The starting design is a nanobody (VHH) modelled against the fervidolysin-like N-terminal prodomain domain-containing protein of Falsiruegeria litorea, of which the sequence here may be a single domain. It lies across the target's strands, using all its CDRs and part of its framework. Every structure and outcome described is computed, and none is a laboratory measurement.

Target: MVEQQEFVPGMVIVQFKDASRAQETIRILEQYEEITFDRMLFDDDALRIGLFTVPQGQEQAYVEKIGQMDNVDIAELNGIGSFN

Starting nanobody: QVQLQESGGGLVQAGGSLRLSCAASGSTYMIFLMGWYRQAPGKEREFVAAITGLDRTNYADSVKGRFTISRDNAKNTVYLQMNSLKPEDTAVYYCAVLVFEDDFHVYWGQGTQVTVSS

Computed backbone of the complex, before any changes:
Amino acid sequence: MVEQQEFVPGMVIVQFKDASRAQETIRILEQYEEITFDRMLFDDDALRIGLFTVPQGQEQAYVEKIGQMDNVDIAELNGIGSFN
Amino acid sequence: QVQLQESGGGLVQAGGSLRLSCAASGSTYMIFLMGWYRQAPGKEREFVAAITGLDRTNYADSVKGRFTISRDNAKNTVYLQMNSLKPEDTAVYYCAVLVFEDDFHVYWGQGTQVTVSS
């Protein structure tokens, strides 16, 4: 059985397209009220994934908004799921 | 705790292929990303490939077109198919997973040696 995706309330994972522009993208995102950069989860030249907080209950709307940005490859709130 | 079991490394001639596997097991977690990094002697660990929750894949430029990452959800296993191997691909390959417990955390495997001879 494959578990349906679950998400962490108020948190969005963002994968940047161009790692060199990640800091610029973070600054732009933080100009939106209620989006806060938490930290990088992976941070190297080929792959940068950041963790952002957004208002709980509005995660999907924010994921869609963030995902439309030029330098965002993925905005994601769902996990793959793993069962034992 | 997440347990990572890597396999598939070894010695291969240039131009050859290897398939690495990494099986994840342990307590129930949300897994957000599974991927591969590598480290050659005297160099920093570098990203190789990753696959995310919607099967989005990402590759380092040095391996694009030669390596393919995939996963088998039924086995919680990620694979790295490495084709057209070159001596510069020689490294210890580490599996990594990004999970959520109380917070986001990255777990690393022990590594598997890949050696590509001329």

Residues are numbered sequentially along each chain, not by an antibody scheme. In CDR1, Ile31 pairs backbone to backbone with target Ile80. In CDR3, Phe104 sits among target Met11, Ile13, Leu41 and Leu51. Binder Leu33, Tyr37 and Val106 gather around target Phe42, while binder Arg56 and Asp103 form salt bridges with target Asp73 and Arg39, respectively. Each design is compared with the parent sequence, the best one so far.

The first design makes N58T in CDR2, where Asn58 rests against target Leu47. Predicted affinity rises, and this becomes the parent sequence. Thr58 keeps that contact and hydrogen-bonds to target Gln15, while binder Tyr29 gains a backbone pairing with target Phe83. Threonine, with both a methyl and a hydroxyl, probably suits this partly greasy, partly polar spot.

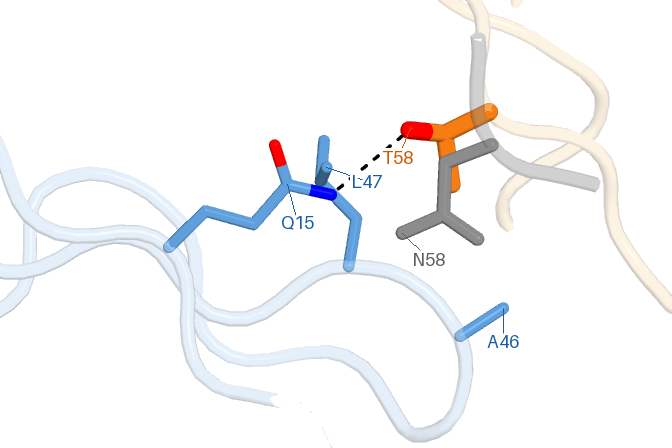
N58T beside target Gln15, Ala46 and Leu47, with the old side chain gray, the new one orange and target residues blue. Only one of the repeated predictions is pictured each time, with dashes for its possible hydrogen bonds; the discussion ignores those that don't recur across predictions.

R56E and L98E come together. Arg56 bridges to target Asp73 and touches Ile74, and Leu98 in CDR3 lies on target Leu41 and Phe42. Predicted affinity falls sharply, and the complex cannot be modelled reliably. One glutamate would face a like charge and the other a hydrophobic patch, so either could be responsible.

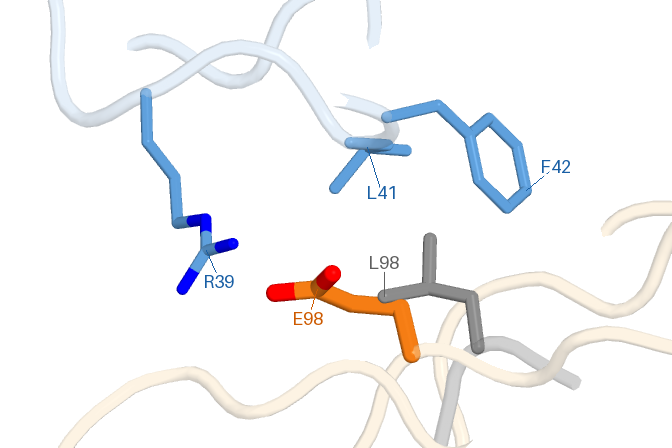
L98E with target Arg39, Leu41 and Phe42.

Next, F32L is paired with T58K. The Phe32 ring in CDR1 covers target Val8, Ile13, Asn78 and Gly79, while Thr58 engages target Gln15 and Leu47. There is a large fall in predicted affinity. Leu32 retains only target Ile13 and Asn78, and Lys58 merely grazes its neighbours. Reduced coverage and the lost hydrogen bond may both contribute.

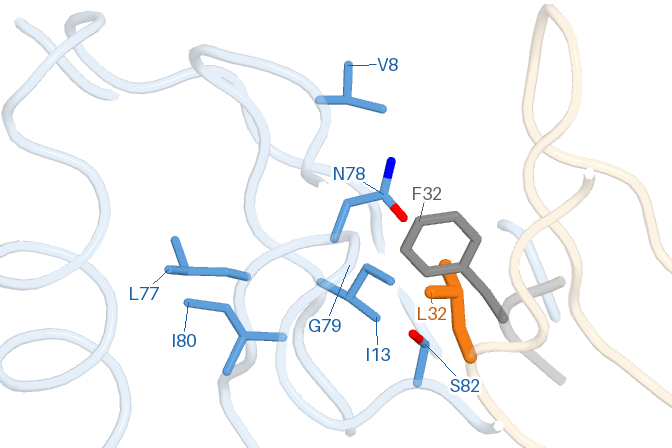
F32L with target Val8, Ile13, Asn78 and Gly79 among the nearby residues.

R56Q and V106M alter the arginine that pairs with target Asp73 and the CDR3 valine that touches target Phe42. Predicted affinity falls. The pose shifts, and although Met106 reaches target Ile49 as well as Phe42, Gln56 makes almost no contact. Losing the salt bridge is a plausible cause, but the mutations are not separated.

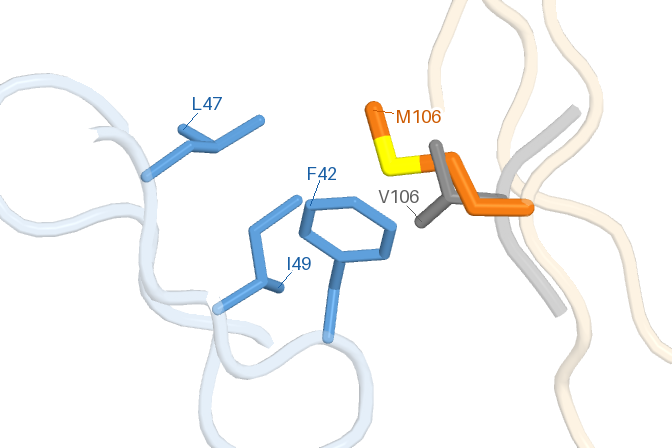
V106M with target Phe42, Leu47 and Ile49, the old binder laid onto the new pose.

Another design combines Y29L with T52D. Tyr29 meets target Phe83 through both backbone and side chain, whereas Thr52 in CDR2 only brushes target Gln15, Ile49, Glu76 and Ile80. Here predicted affinity falls. Leu29 has no stable contact, and Asp52 just skims target Gly81 and Phe83. The lost pairing may matter, as may an acid introduced near target Glu76.

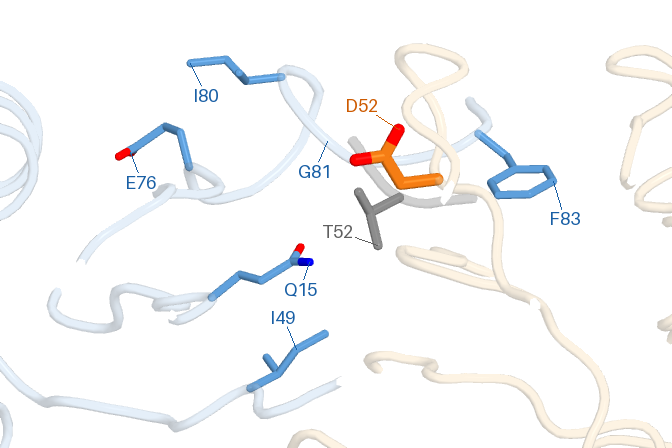
T52D with target Gln15, Ile49, Glu76, Ile80, Gly81 and Phe83.

F104Q replaces the ring that nestles among target Met11, Ile13, Leu41 and Leu51, in a residue whose backbone bonds to target Arg39. Predicted affinity falls steeply, and no dependable binding mode emerges. A polar amide is probably a poor substitute in such a hydrophobic site.

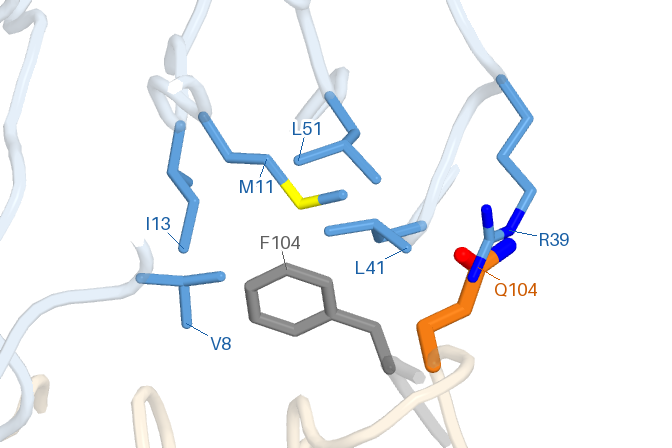
F104Q laid onto the earlier design's pose, with target Met11, Ile13, Arg39, Leu41 and Leu51.

F104V puts a small hydrophobic residue in place of the same ring. Predicted affinity falls, though less than with glutamine. Val104 keeps the backbone bond to target Arg39 and touches Leu41 and Leu51, but misses Met11 and Ile13. The site appears to reward size as well as hydrophobicity.

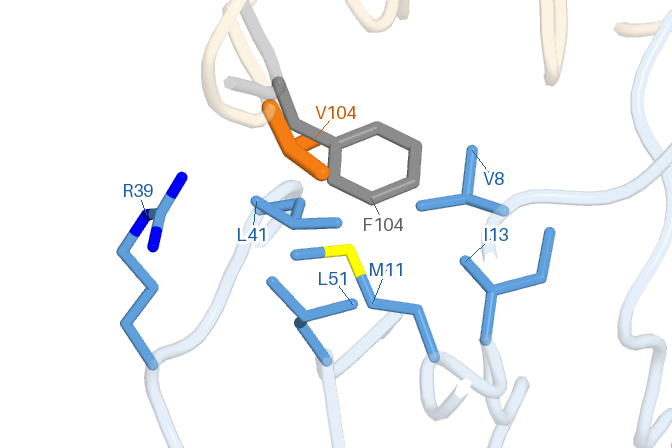
F104V with target Met11, Ile13, Arg39, Leu41 and Leu51.

Y29L returns alongside L33Y, changing the CDR1 residues that contact target Phe83 and Phe42, respectively. The result is a fall in predicted affinity. Leu29 hardly reaches target Phe83, and Tyr33 trades target Phe42 for Leu47 and Ile49. Binder Tyr37 also loses its hydrogen bond to target Asp44, and binder Glu44 comes close to the like-charged target Asp45. Either mutation could be costly.

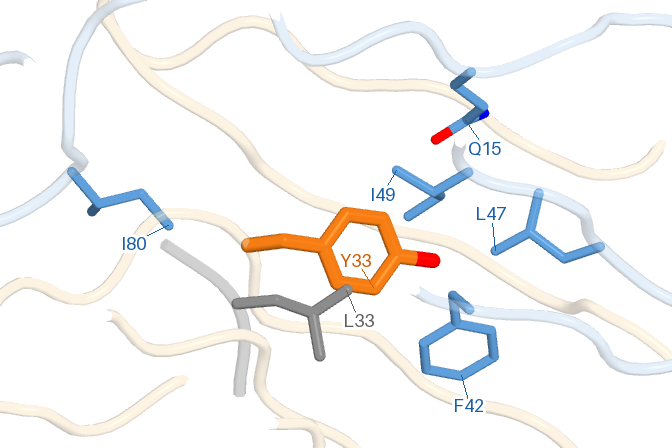
L33Y with target Gln15, Phe42, Leu47, Ile49 and Ile80.

I31R is combined with A50G. Ile31 bonds to the backbone of target Ile80 and Gly81 and leans on Ile80 and Phe83, while Ala50 in CDR2 scarcely meets target Leu47. Predicted affinity falls. In a shifted pose, Arg31 keeps only target Phe83 and Gly50 has no lasting contact. Disrupted strand pairing is a likely explanation, though glycine may also loosen the binder.

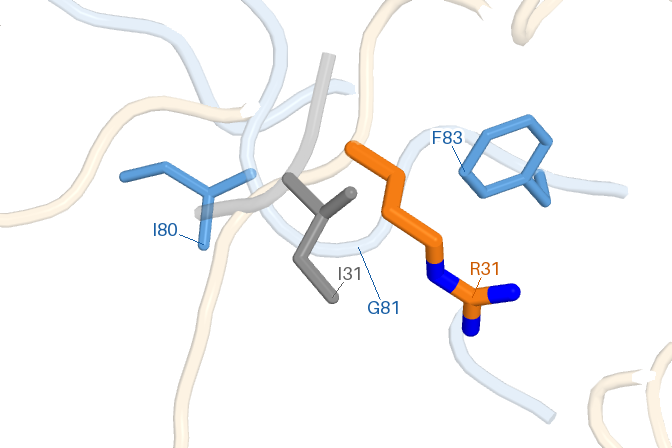
I31R with target Ile80, Gly81 and Phe83.

D102Y and V106L both lie in CDR3, where Asp102 has no consistent target contact and Val106 touches target Phe42. Predicted affinity rises, and both mutations enter the parent sequence. Tyr102 still makes no regular contact, and Leu106 stays on target Phe42. The hydrogen bond to target Gln15 passes from binder Thr58 to Thr52. Leucine may fit more snugly, or removing a negative charge may help against an acidic target, but the contacts do not settle it.

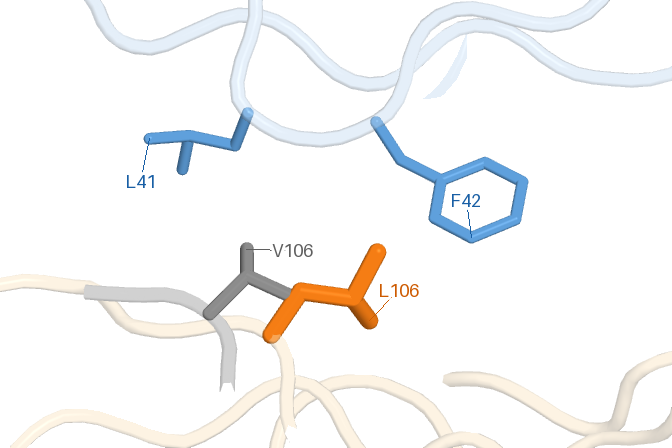
V106L with target Leu41 and Phe42.

On this new parent sequence, L54I changes a CDR2 residue with no persistent target contact. Predicted affinity falls by a wide margin. Ile54 only grazes target Glu76, so contacts do not explain the result. Branching next to the backbone might disturb the loop's shape.

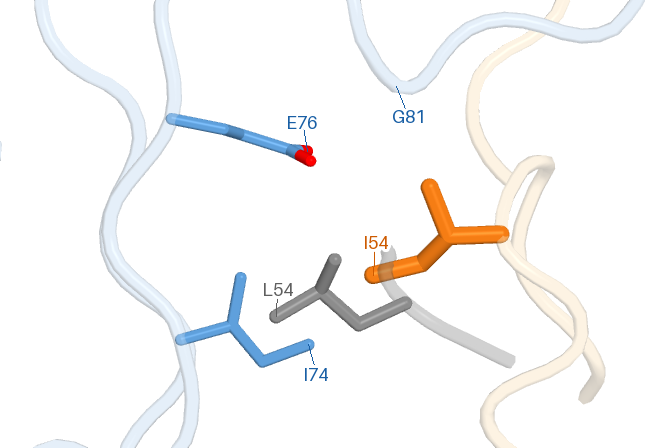
L54I with target Ile74, Glu76 and Gly81.

L33I comes with F100S. Leu33 now contacts target Phe42 and Ile49, and Phe100 in CDR3 rests on target Val8. Predicted affinity falls heavily, leaving no trustworthy placement of the binder. Reshaping one hydrophobic contact while removing another ring may be too much, and the share of each is unknown.

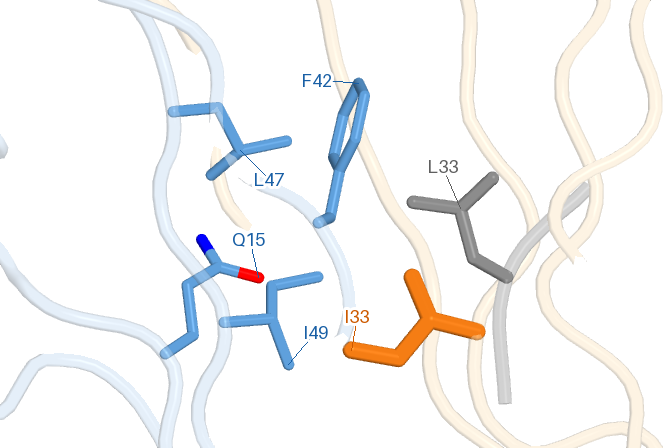
L33I with target Gln15, Phe42, Leu47 and Ile49.

L33Y is then made alone, replacing the leucine against target Phe42 and Ile49. A large fall in predicted affinity follows. Tyr33 hydrogen-bonds to target Gln15 but gives up both hydrophobic partners, and binder Tyr37 loses target Phe42 and Asp44. The bulkier ring seems to disrupt this cluster, at a cost the new hydrogen bond does not repay.

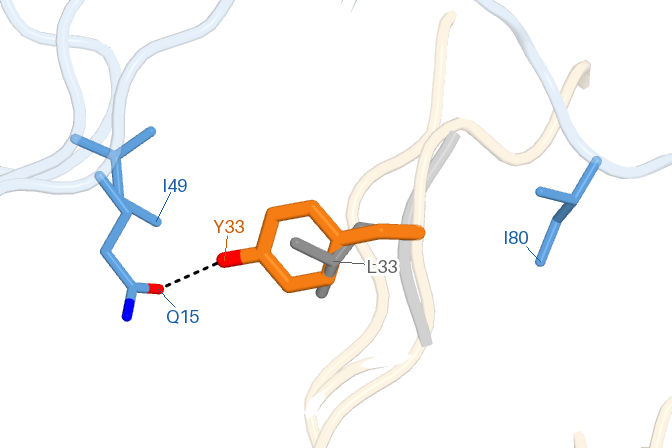
L33Y with target Gln15, Ile49 and Ile80, the old binder laid onto the new pose.

I31V and L33F change the residue paired with target Ile80 and Gly81 and, again, the leucine on target Phe42 and Ile49. Predicted affinity falls sharply. Val31 preserves its backbone bonds, but the pose moves, Phe33 lands on target Ile74, and binder Tyr29 leaves target Phe83. Given the tyrosine result, the ring at binder position 33 is the likelier cause, although it is not isolated here.

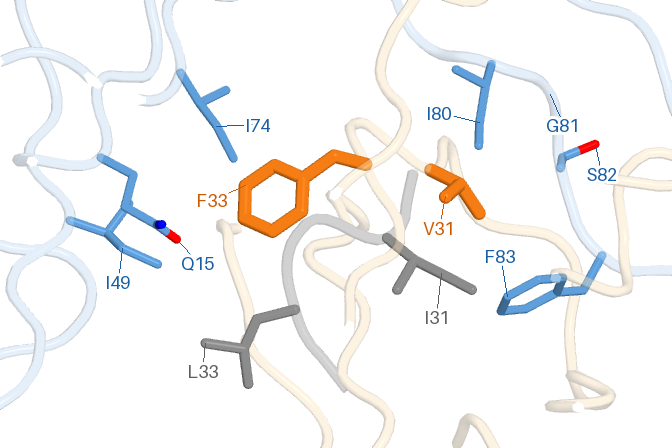
I31V and L33F with target Gln15, Ile49, Ile74, Ile80, Gly81 and Phe83.

G53S adds a side chain to a CDR2 glycine that lightly contacts target Ile74, Glu76 and Ile80. Predicted affinity falls a long way. Ser53 only brushes target Glu76, and binder Ala24 and Tyr29 lose target Phe83. The loop may need glycine's small size or backbone freedom.

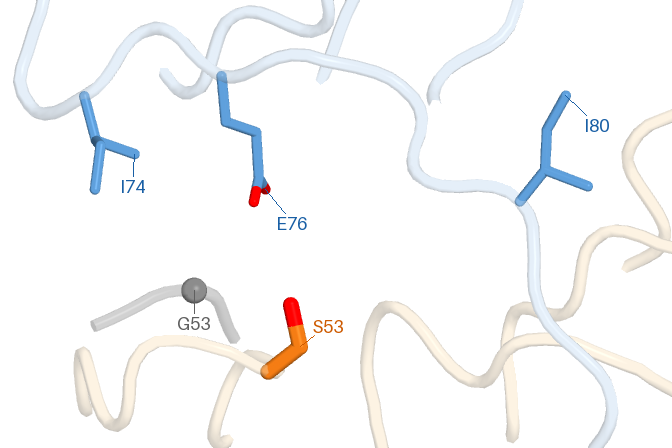
G53S with target Ile74, Glu76 and Ile80.

F104P removes the ring that, in this parent sequence, contacts target Ile13, Leu41 and Leu51. The fall in predicted affinity is large. Pro104 makes a backbone bond to target Arg39 but keeps only Leu41 of those partners, and the binder shifts. Proline probably underfills the site, as valine does, and may also constrain CDR3.

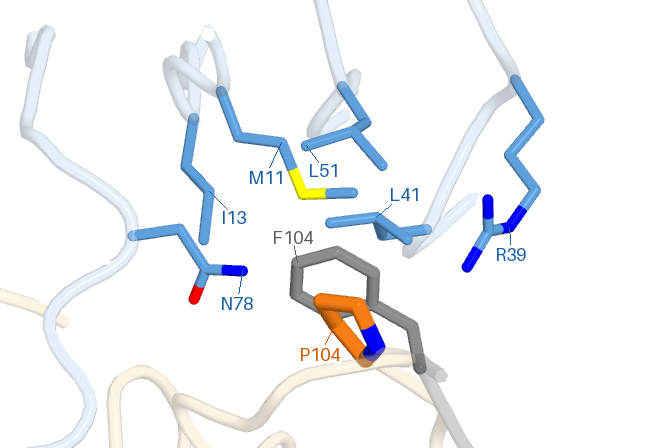
F104P with target Met11, Ile13, Arg39, Leu41, Leu51 and Asn78.

F32A trims away the ring lying over target Ile13, Asn78 and Gly79. Predicted affinity falls steeply. Ala32 hardly reaches them, the pose changes, and the backbone pairings of binder Tyr29 with target Phe83 and binder Ile31 with target Ile80 disappear. The ring thus seems to hold CDR1 in register, consistent with the loss in the design containing F32L.

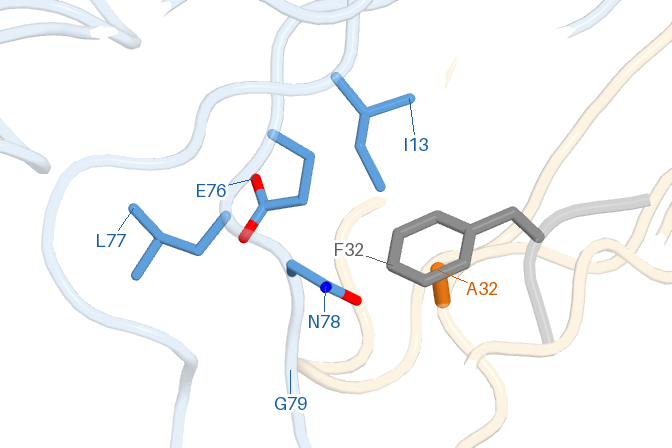
F32A with target Ile13, Glu76, Leu77, Asn78 and Gly79.

L98F enlarges the CDR3 leucine that touches target Leu41. Predicted affinity falls sharply, and the binder has no reliable modelled position. The ring may be too bulky for the space, though there are no contacts to confirm this.

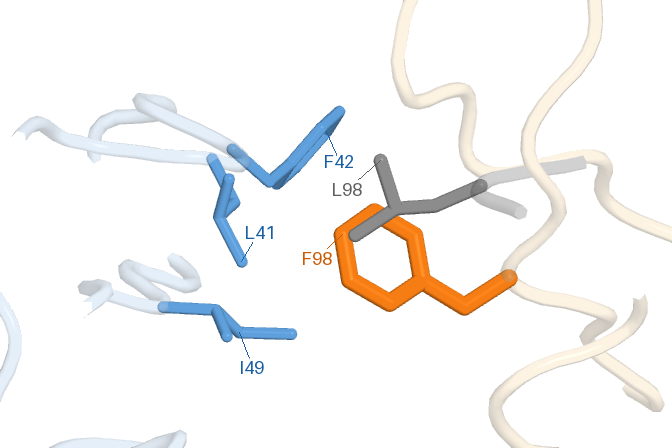
L98F with target Leu41, Phe42 and Ile49.

The best design overall carries N58T, D102Y and V106L. Its interface is confidently modelled, and its predicted affinity is far above that of the starting design.

Final sequence: QVQLQESGGGLVQAGGSLRLSCAASGSTYMIFLMGWYRQAPGKEREFVAAITGLDRTTYADSVKGRFTISRDNAKNTVYLQMNSLKPEDTAVYYCAVLVFEYDFHLYWGQGTQVTVSS

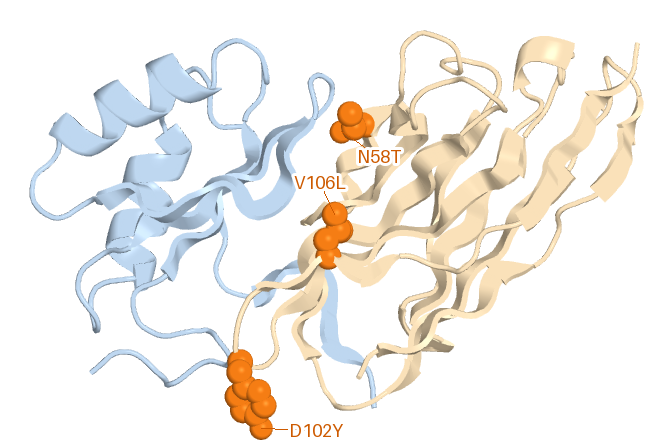
The whole final complex, with the target pale blue, the binder pale orange and side chains that differ from the start as orange spheres.

The predictions favor a binder that covers this target's hydrophobic strand surface with closely fitting side chains. Large aromatics suit binder position 104, against target Ile13, Leu41 and Leu51, and position 32, over target Ile13, Asn78 and Gly79. Around target Leu41 and Phe42, the favored arrangement is leucine at binder positions 33, 98 and 106, with Tyr37 also bonding to target Asp44. Threonine suits binder position 58, beside target Leu47.

At the edges, the best model keeps binder Tyr29 and Ile31 paired with the backbone of target Ile80, Gly81 and Phe83, and retains the salt bridges of binder Arg56 and Asp103. The evidence for these is less direct, since none is mutated alone and Asp103 is never changed. The predictions argue against rings at binder positions 33 and 98, smaller or polar residues at 104, and shrinking Phe32. They also favor keeping binder Gly53 and Leu54, where even small changes are costly despite little direct contact with the target.